# Editing an antibody Fv against a PemK-like protein

Target, a PemK-like protein: MNSMTLMRRFILRDNSSLVGTIKSSRMPYYDVSTSSIKFKARPVLILKAENESGFSDFTVLPISSISKKKNIDPKFDVEVPKNMYPLLQLTKDECYIRCGKFMTIHQNDLGIPEISNLKDSYPDLWEHIISLAKEYISDVK

Starting Fv, numbered sequentially along each chain: VH: QVQLQESGPGLVKPSQTLSLTCSFSGFSLSTSGEAIGWIRQPSGKGLEWLAHIWGSDTKDYNPSLKSRLTISKDTSKNQVSLKITSVTAADTAVYFCAREGPGLSHFGSWGQGTLVTVSS VL: DIQMTQSTSSLSASVGDRVTITCRASQSVHYKLNWYQQKPGKAVKLLIYWADILASGVPSRFSGSGSGTDYTLTISSLQQEDFATYFCQQNNGLPWTFGQGTKLEIK

Here is the predicted structure of the unmutated complex.
């Protein structure tokens, strides 16, 4: 692989090819012990690129472990156990794709390498997630 | 527990091919979406990234050296290899392999390094 | 290539001091900036990633800050084991590049 191949990837990058991939995101959280905003890396599933190429924001769904069962939405939180979905390459055993928790993430807050490609590895799961995400939006008034 | 160890020839003559092997344990390159990268450090100098290979077999090379570098993996042996052709004295350095974490390109775990000297 | 510059090659300090090490990128790296610690004969250790996220097992006296082109590593109260060389590294754009290092020496 040569430098011209790398440049062509970078210049000709089709942001729509990122749809269905899982990437890390730099997310803020409030740290009670220091009374300050801190950051951590969290996985997200990319649903939509706002621009087809170049600099873009992305619509994503967060992927989270949910420690308290009462916080799980039985309809819109899709469980993705590591033993059932090993190709997602998530680090925690009990993760949920939160189909009702849409976020917009600036490209600069996404990791450059992908974690995995959910759409390619699990196309039926992808269609299920998209169906739930669309259903959630249909309830917005 | 993640562990990485480099092995190499110690001494290589100019114009020959330098071959390095990174043996690792505590993770699998074929199932984790992680990468192994190679970094070198000439004596008393800074660090230079050379190449990396992902579990997907995606490879990237430092363009300053790309014509001389070949990276490959053997997932059955948990090994990653780097070859550098046509070596000169400028290739004398400590060579490290390191793990890039899933979705992140920082080097979270490093080997101890192996010294390679290019000398007649 | 994104060039990383650590303007100070060597720093002298005493145990208990607050130490700040700086790193400048030739263009914005958008928080994709990491800090490493290197001691002779030891594996390099990740301290900070994504500008200000503390790596697992790293003491809380280490912290990172900065944005855009200018980043800092701070050691709030220097310990004996902290005398080492510190490198910044960007992972915003290939090739990944490192600063030249800052050697922290006992005064």
């Amino acid at each position: 692989m040569n430098s011209m191949t790398l440049m062509r990837r970078f210049i000709l990058r089709d942001n729509s090819s990122l749809v269905g991939t899982i990437k890390s995101s730099r997310m803020p959280y409030y740290d009670v012990s220091t009374s300050s905003i801190k950051f951590k890396a969290r996985p997200v599933l990319i649903l939509k690129a706002e621009n087809e190429s170049g600099f873009s924001d992305f619509t994503v769904l967060p992927i989270s472990s949910i420690s308290k069962k009462k916080n799980i939405d039985p309809k819109f939180d899709v469980e993705v156990p590591k033993n059932m979905y090993p190709l997602l390459q998530l680090t925690k055993d009990e993760c949920y794709i939160r189909c009702g928790k849409f976020m917009t993430i600036h490209q600069n807050d996404l990791g450059i390498p992908e974690i995995s490609n959910l759409k390619d590895s699990y196309p039926d799961l992808w269609e299920h997630i998209i169906s739930l995400a669309k259903e959630y939006i249909s309830d917005v008034k | 527990q993640v562990q990485l160890q480099e092995s190499g020839p110690g001494l290589v003559k100019p114009s020959q091919t330098l071959s390095l092997t990174c043996s690792f344990s505590g993770f699998s390159l074929s199932t984790s979406g992680e990468a192994i990268g190679w970094i070198r450090q000439p004596s008393g100098k800074g660090l230079e990234w050379l190449a990396h290979i992902w579990g997907s077999d995606t490879k990237d090379y430092n363009p300053s050296l790309k014509s001389r570098l070949t990276i490959s993996k053997d997932t059955s042996k948990n090994q990653v290899s780097l070859k550098i052709t046509s070596v000169t004295a400028a290739d004398t350095a400590v060579y490290f392999c390191a793990r890039e974490g899933p979705g992140l390109s920082h080097f979270g775990s490093w080997g101890q390094g192996t010294l390679v000297t290019v000398s007649s | 290539d994104i060039q990383m510059t650590q303007s100070t090659s060597s720093l002298s300090a005493s145990v208990g001091d607050r130490v700040t090490i700086t790193c400048r990128a030739s263009q914005s790296v958008h928080y994709k900036l990491n800090w490493y610690q290197q001691k002779p004969g030891k594996a390099v250790k990740l301290l900070i990633y994504w500008a200000d996220i503390l790596a697992s097992g790293v003491p809380s006296r280490f912290s990172g800050s900065g944005s855009g082109t200018d980043y800092t590593l701070t050691i709030s109260s220097l310990q004996q084991e902290d005398f080492a060389t510190y490198f910044c590294q960007q992972n915003n754009g290939l090739p990944w590049t490192f600063g030249q290092g800052t050697k922290l020496e006992i005064k």

All structures and binding effects described here are computed predictions, not measurements.

## Step 1: Heavy-chain Gly103 to Trp

The predicted effect of this CDR-H3 edit is negative. Tryptophan reaches target Pro43, Thr91 and Ile115, whereas glycine only grazes the surface, but heavy-chain Leu104 loses target Ser24. The bulky ring may disturb the loop's fit.

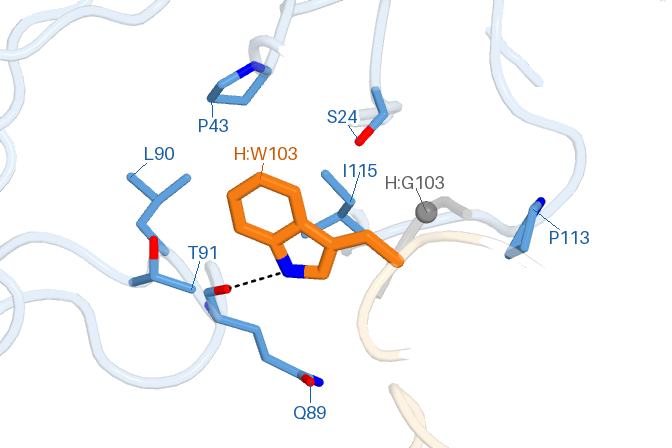
Heavy-chain Gly103 (gray) to Trp (orange), with target Pro43, Thr91 and Ile115 in blue. Each close-up shows one of several predicted models, with close polar atoms joined by dashes; the text goes by what most predictions agree on, which may be fewer bonds.

## Step 2: Light-chain Lys32 to Arg

Arginine is predicted to be neutral and is not retained. Lysine hydrogen-bonds to the target backbone at Asn108 and Leu110; arginine keeps the second bond and rests against Asn108. Either long, positive side chain seems adequate.

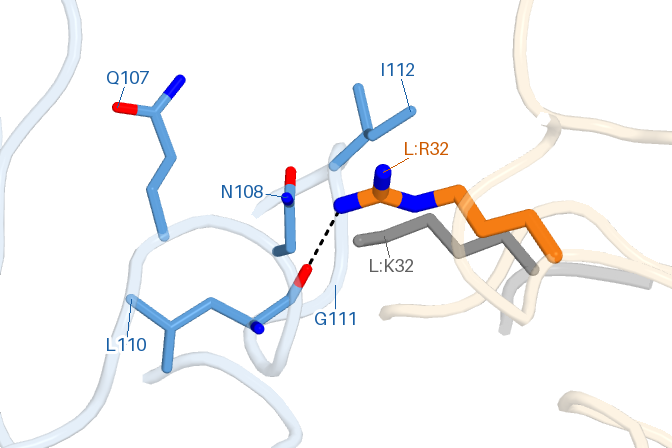
Light-chain Lys32 to Arg, with target Asn108, Leu110 and Ile112.

## Step 3: Heavy-chain Ser105 to Met; light-chain Lys32 to His, Asp52 to Met and Ile53 to Val

Together these edits are predicted to be strongly deleterious. In the template, light-chain Lys32 bonds to the target backbone, and light-chain Asp52 forms a salt bridge with target Arg26. The variant cannot be placed reliably, so its contacts offer no explanation.

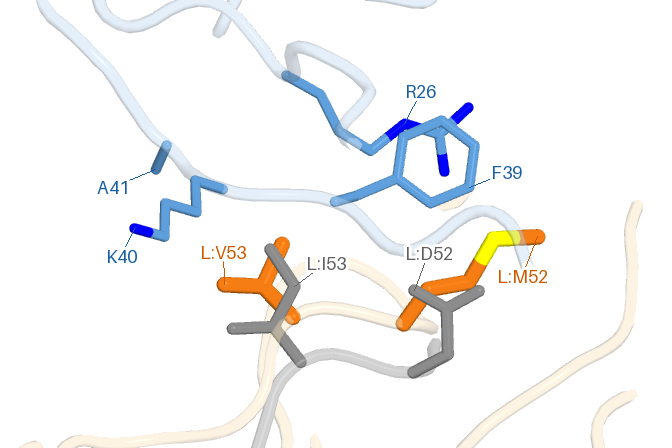
Light-chain Asp52 to Met and Ile53 to Val, with target Arg26, Phe39 and Lys40.

## Step 4: Heavy-chain Gly33 to Leu

Leucine has a strongly negative predicted effect. It presses against target Ile115, which glycine only brushes, and the Fv shifts, perhaps because CDR-H1 lacks room for it here.

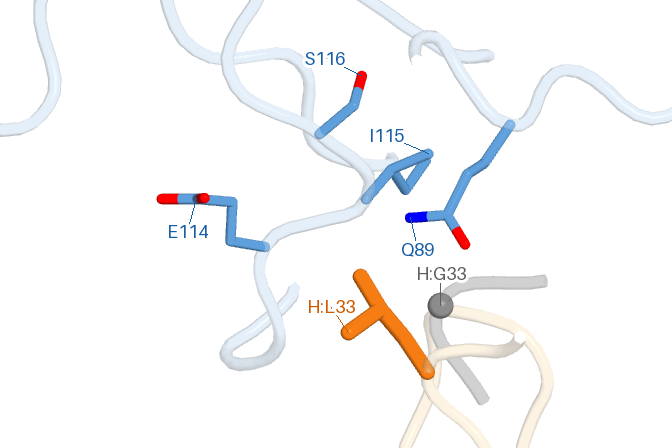
Heavy-chain Gly33 to Leu, with target Ile115.

## Step 5: Heavy-chain Thr58 to Asp

Aspartate is predicted to be beneficial and enters the template. Threonine has no stable partner, whereas the new CDR-H2 carboxylate forms a salt bridge with target Arg9, a charge pairing that probably explains the gain. Light-chain Leu94 also picks up target Leu6.

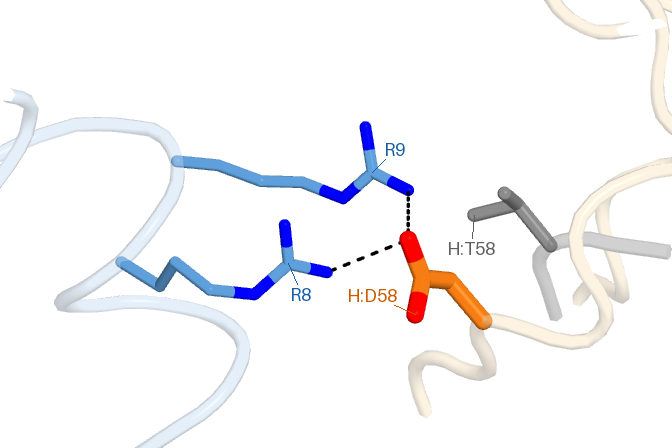
Heavy-chain Thr58 to Asp, with target Arg8 and Arg9.

## Step 6: Heavy-chain Ser30 to Thr and Ser105 to Asp; light-chain Asp52 to Ser and Leu94 to Pro

The predicted effect is positive, and all four edits are carried forward. Heavy-chain Asp105 replaces a glancing contact with packing against target Gly111 and a hydrogen bond to the backbone of target Ile112. Light-chain Pro94, like leucine, lies against target Leu6 and Phe10. Light-chain Ser52 gives up the salt bridge to target Arg26, and heavy-chain position 30 remains unengaged. The Fv shifts, bringing heavy-chain Trp49 and Asp60 onto target Leu6. This step alone cannot apportion the credit.

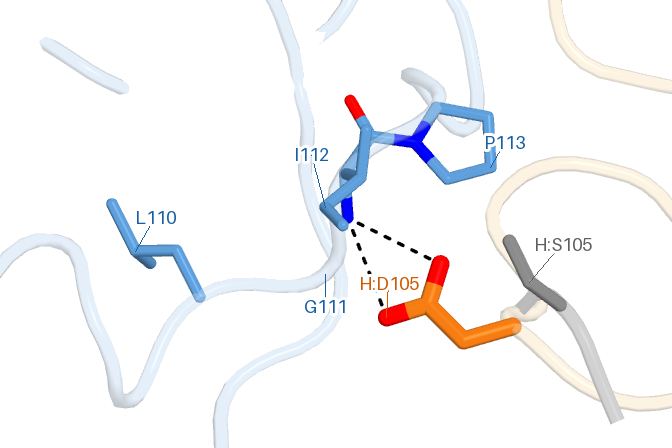
Heavy-chain Ser105 to Asp, with target Gly111, Ile112 and Pro113.

## Step 7: Heavy-chain Gly103 to Asp

This edit is predicted to be strongly deleterious. In the current template, glycine makes a backbone-to-backbone hydrogen bond with target Glu114. Aspartate loses it, the Fv moves, and heavy-chain Ser32 also releases that glutamate. Crowding or repulsion between the acids could be responsible.

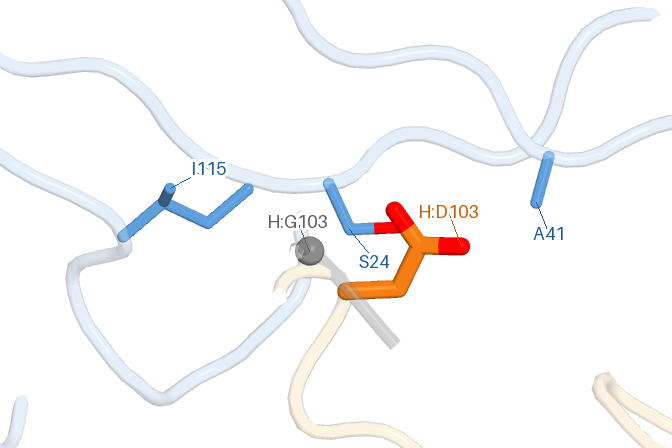
Heavy-chain Gly103 to Asp, with the template overlaid on the new pose, beside target Ser24, Ala41 and Ile115.

## Step 8: Heavy-chain Gly103 to Asp; light-chain His30 to Arg, Ile53 to Val and Asn91 to Gln

The combined predicted effect is strongly negative. Both hydrogen bonds to target Glu114 disappear again, and the shorter light-chain Val53 loses target Ala41. Light-chain Arg30 keeps target Asn108, while light-chain position 91 stays peripheral. Given step 7, the aspartate could suffice to explain the decline.

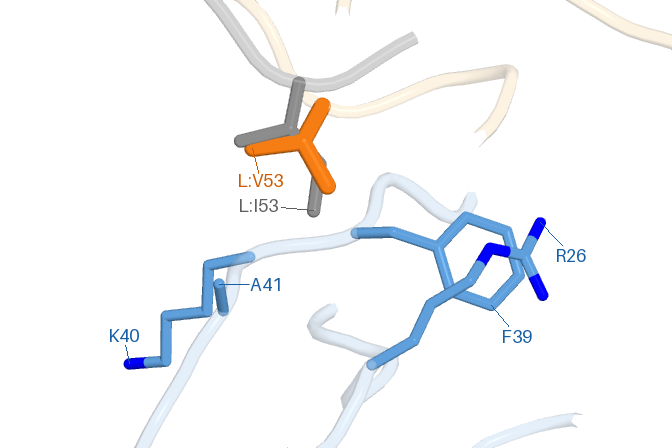
Light-chain Ile53 to Val, with target Phe39, Lys40 and Ala41.

## Step 9: Heavy-chain Glu34 to Asp, Asp58 to Thr and Pro102 to Gly; light-chain Pro94 to Leu

This set is predicted to be deleterious. Heavy-chain Asp58 hydrogen-bonds to the backbone of target Met4 in this template, and threonine does not. Heavy-chain Gly102 lacks proline's packing against target Gln89 and Ile115, light-chain Leu94 leaves target Leu6 and Phe10, and heavy-chain Asp34 drops a faint contact. Any of these losses may contribute.

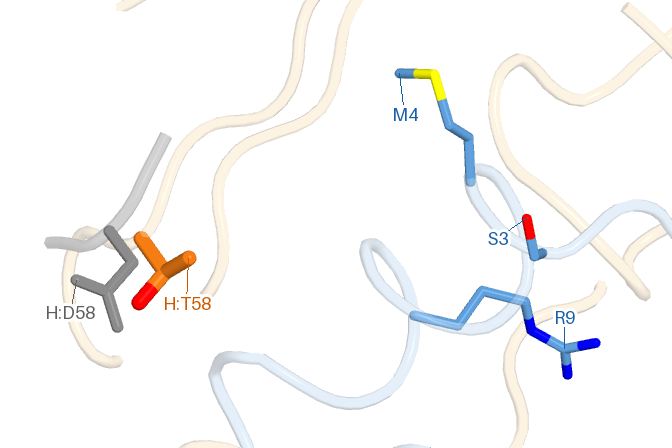
Heavy-chain Asp58 to Thr, with target Met4 and Arg9.

## Step 10: Heavy-chain Ser32 to Ala and Asp60 to Leu; light-chain Lys32 to Asp and Tyr49 to Phe

A large negative effect is predicted. Heavy-chain Ala32 has no hydroxyl to offer target Glu114, and heavy-chain Leu60 forfeits a hydrogen bond to the backbone of target Leu6. Light-chain Asp32 loses target Asn108, although light-chain Phe49 retains target Ala41. Removing several polar partners at once is a plausible cause.

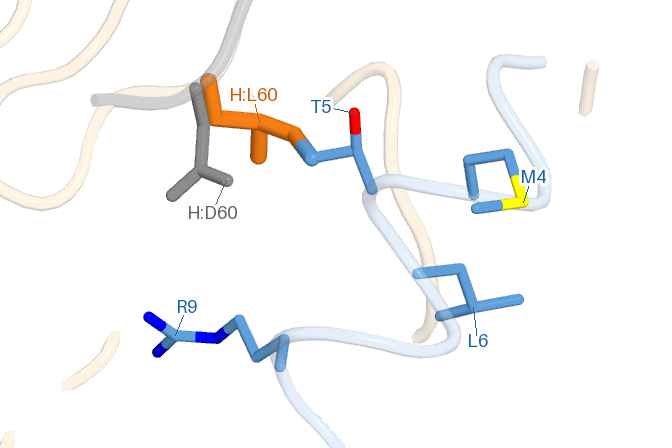
Heavy-chain Asp60 to Leu, with target Thr5, Leu6 and Arg9.

## Step 11: Light-chain Tyr31 to Val

Valine is predicted to be neutral, so the template keeps tyrosine. Both lie against target Arg26, suggesting that this contact needs no aromatic ring.

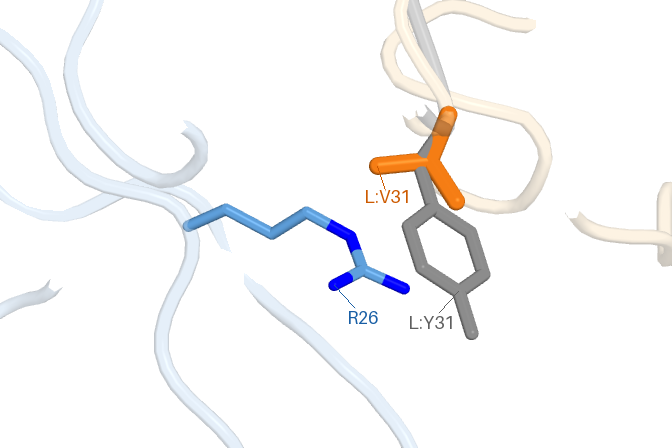
Light-chain Tyr31 to Val, with target Arg26.

## Step 12: Heavy-chain Ala35 to Arg

The predicted effect is positive, and arginine joins the template. Alanine makes no steady contact, and arginine itself only skims target Phe10 and Pro113. The benefit may therefore be indirect: heavy-chain His52 and Trp54 now meet target Phe10, and heavy-chain Asp60 gains target Arg9 while losing its bond to the backbone of target Leu6.

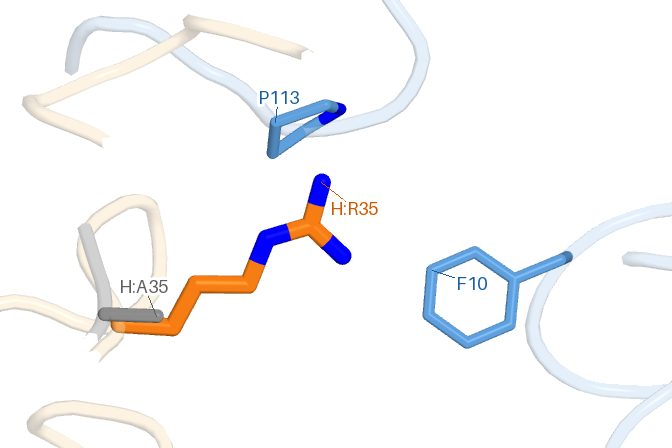
Heavy-chain Ala35 to Arg, with target Phe10 and Pro113.

## Step 13: Heavy-chain Gly103 to Lys

Lysine is predicted to be deleterious. It hydrogen-bonds to the backbone of target Ala41, but the Fv shifts and both bonds to target Glu114 are lost. Aromatic, acidic and basic replacements all fare worse, suggesting that glycine's small size or backbone freedom matters.

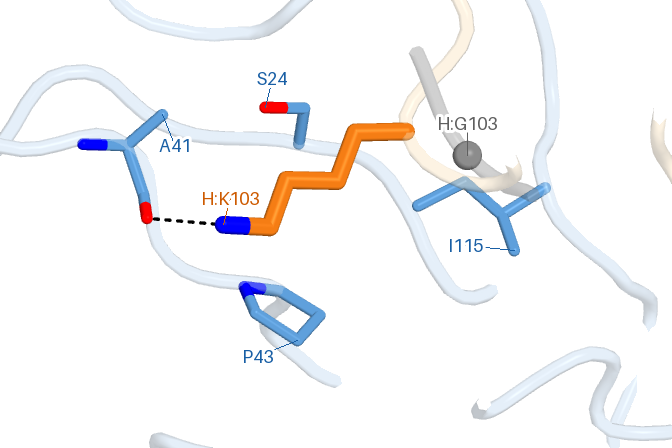
Heavy-chain Gly103 to Lys, with the template overlaid on the new pose, beside target Ser24, Ala41 and Pro43.

## Step 14: Light-chain Tyr31 to Phe

Essentially no change is predicted, and the template stands. Phenylalanine preserves the contact with target Arg26, so the hydroxyl appears dispensable, in agreement with the valine result.

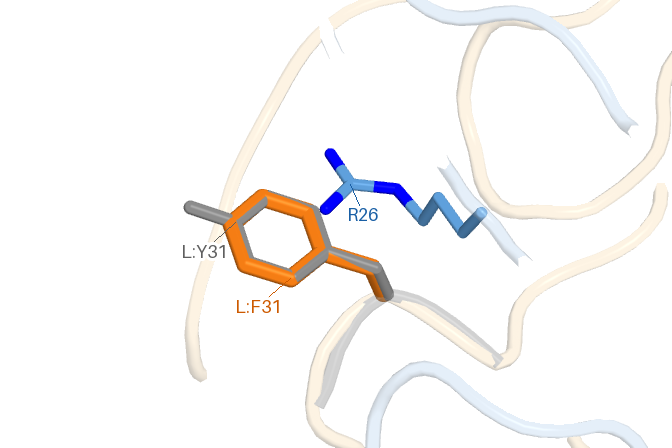
Light-chain Tyr31 to Phe, with target Arg26.

## Step 15: Light-chain Pro94 to Leu

On its own, this reversion is predicted to be strongly deleterious. Proline nestles against Leu6, Phe10 and Ile11 on a target helix, while leucine makes no lasting contact. Heavy-chain His52 and Trp54 also lose target Phe10. Proline's compact, rigid ring may shape CDR-L3 so that both chains can engage this hydrophobic face.

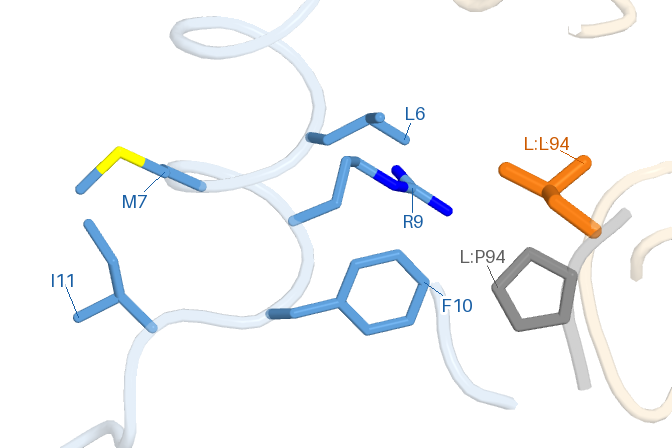
Light-chain Pro94 to Leu, with target Leu6, Phe10 and Ile11.

## Step 16: Heavy-chain Asp58 to Gln and Tyr61 to Leu; light-chain Trp50 to Tyr and Ile53 to Pro

The predicted effect is strongly negative. The edits remove a charge paired with target Arg9 and shrink the ring covering target Ser24 through Arg26, Ala41 and Gly111. Proline might also distort CDR-L2. No dependable model of the complex emerges, so these explanations remain tentative.

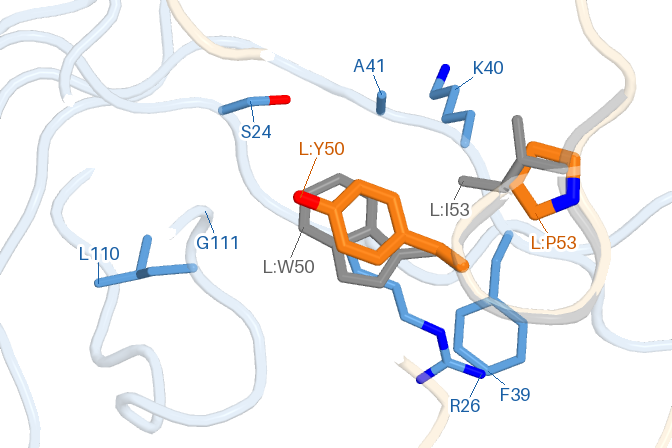
Light-chain Trp50 to Tyr and Ile53 to Pro, overlaid on the template's pose, with target Ser24, Arg26 and Phe39.

## Step 17: Heavy-chain Thr31 to Gly, Asp58 to Thr and Asp105 to Ser; light-chain Pro94 to Leu

These edits are predicted to be strongly deleterious. Without the aspartates, the salt bridge to target Arg9 and the bond to the backbone of target Ile112 vanish. Light-chain Leu94 only grazes the helix, and heavy-chain position 31 stays marginal. Since the leucine reversion is already costly alone, the other edits' share is unknown.

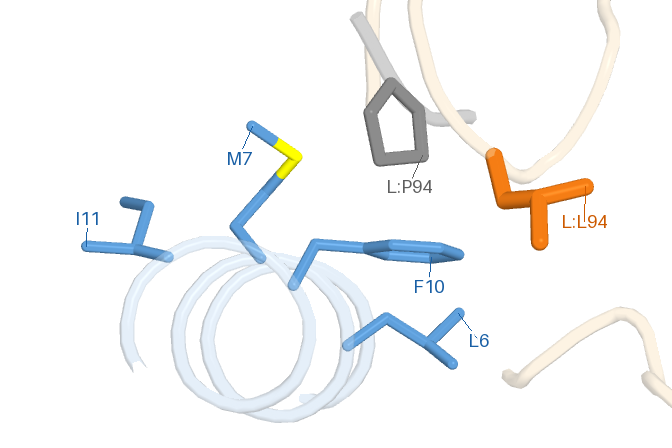
Light-chain Pro94 to Leu, with target Leu6, Met7, Phe10 and Ile11.

## The resulting design

The best design is the template from step 12: VH: QVQLQESGPGLVKPSQTLSLTCSFSGFSLTTSGERIGWIRQPSGKGLEWLAHIWGSDDKDYNPSLKSRLTISKDTSKNQVSLKITSVTAADTAVYFCAREGPGLDHFGSWGQGTLVTVSS VL: DIQMTQSTSSLSASVGDRVTITCRASQSVHYKLNWYQQKPGKAVKLLIYWASILASGVPSRFSGSGSGTDYTLTISSLQQEDFATYFCQQNNGPPWTFGQGTKLEIK

It carries heavy-chain Ser30 to Thr, Ala35 to Arg, Thr58 to Asp and Ser105 to Asp, with light-chain Asp52 to Ser and Leu94 to Pro. Relative to the start, their joint predicted effect is strongly positive, and the interface is modelled with confidence.

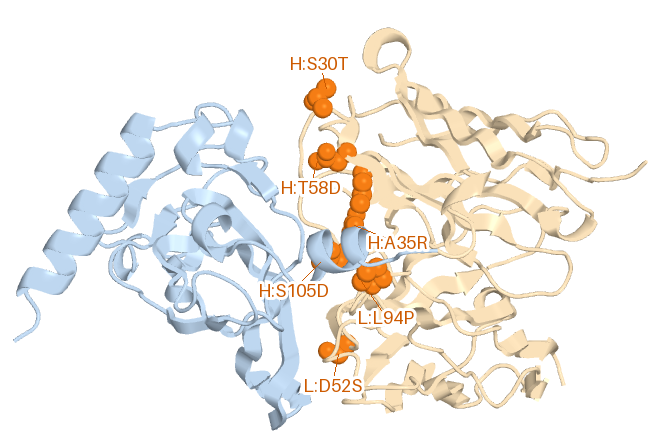
The final complex, with the target pale blue, the Fv pale orange and the changed side chains as orange spheres.

The predictions favor a binder that engages three regions of the target. At its N-terminal helix, acidic heavy-chain Asp58 and Asp60 pair with target Arg9, while light-chain Pro94 and aromatic heavy-chain His52 and Trp54 cover target Phe10, apparently helped by heavy-chain Arg35. Along the target loop from Ile112 to Glu114, hydrogen bonds come from heavy-chain Ser32, Asp105 and the backbone of Gly103. On the target strands around Arg26 and Phe39, light-chain Trp50 and Ile53 supply hydrophobic bulk, although neither is tested alone. Light-chain position 31 tolerates valine or phenylalanine.

The predictions disfavor enlarging heavy-chain Gly33 or Gly103, returning light-chain Pro94 to leucine, and stripping several polar contacts together, even when new contacts appear in exchange.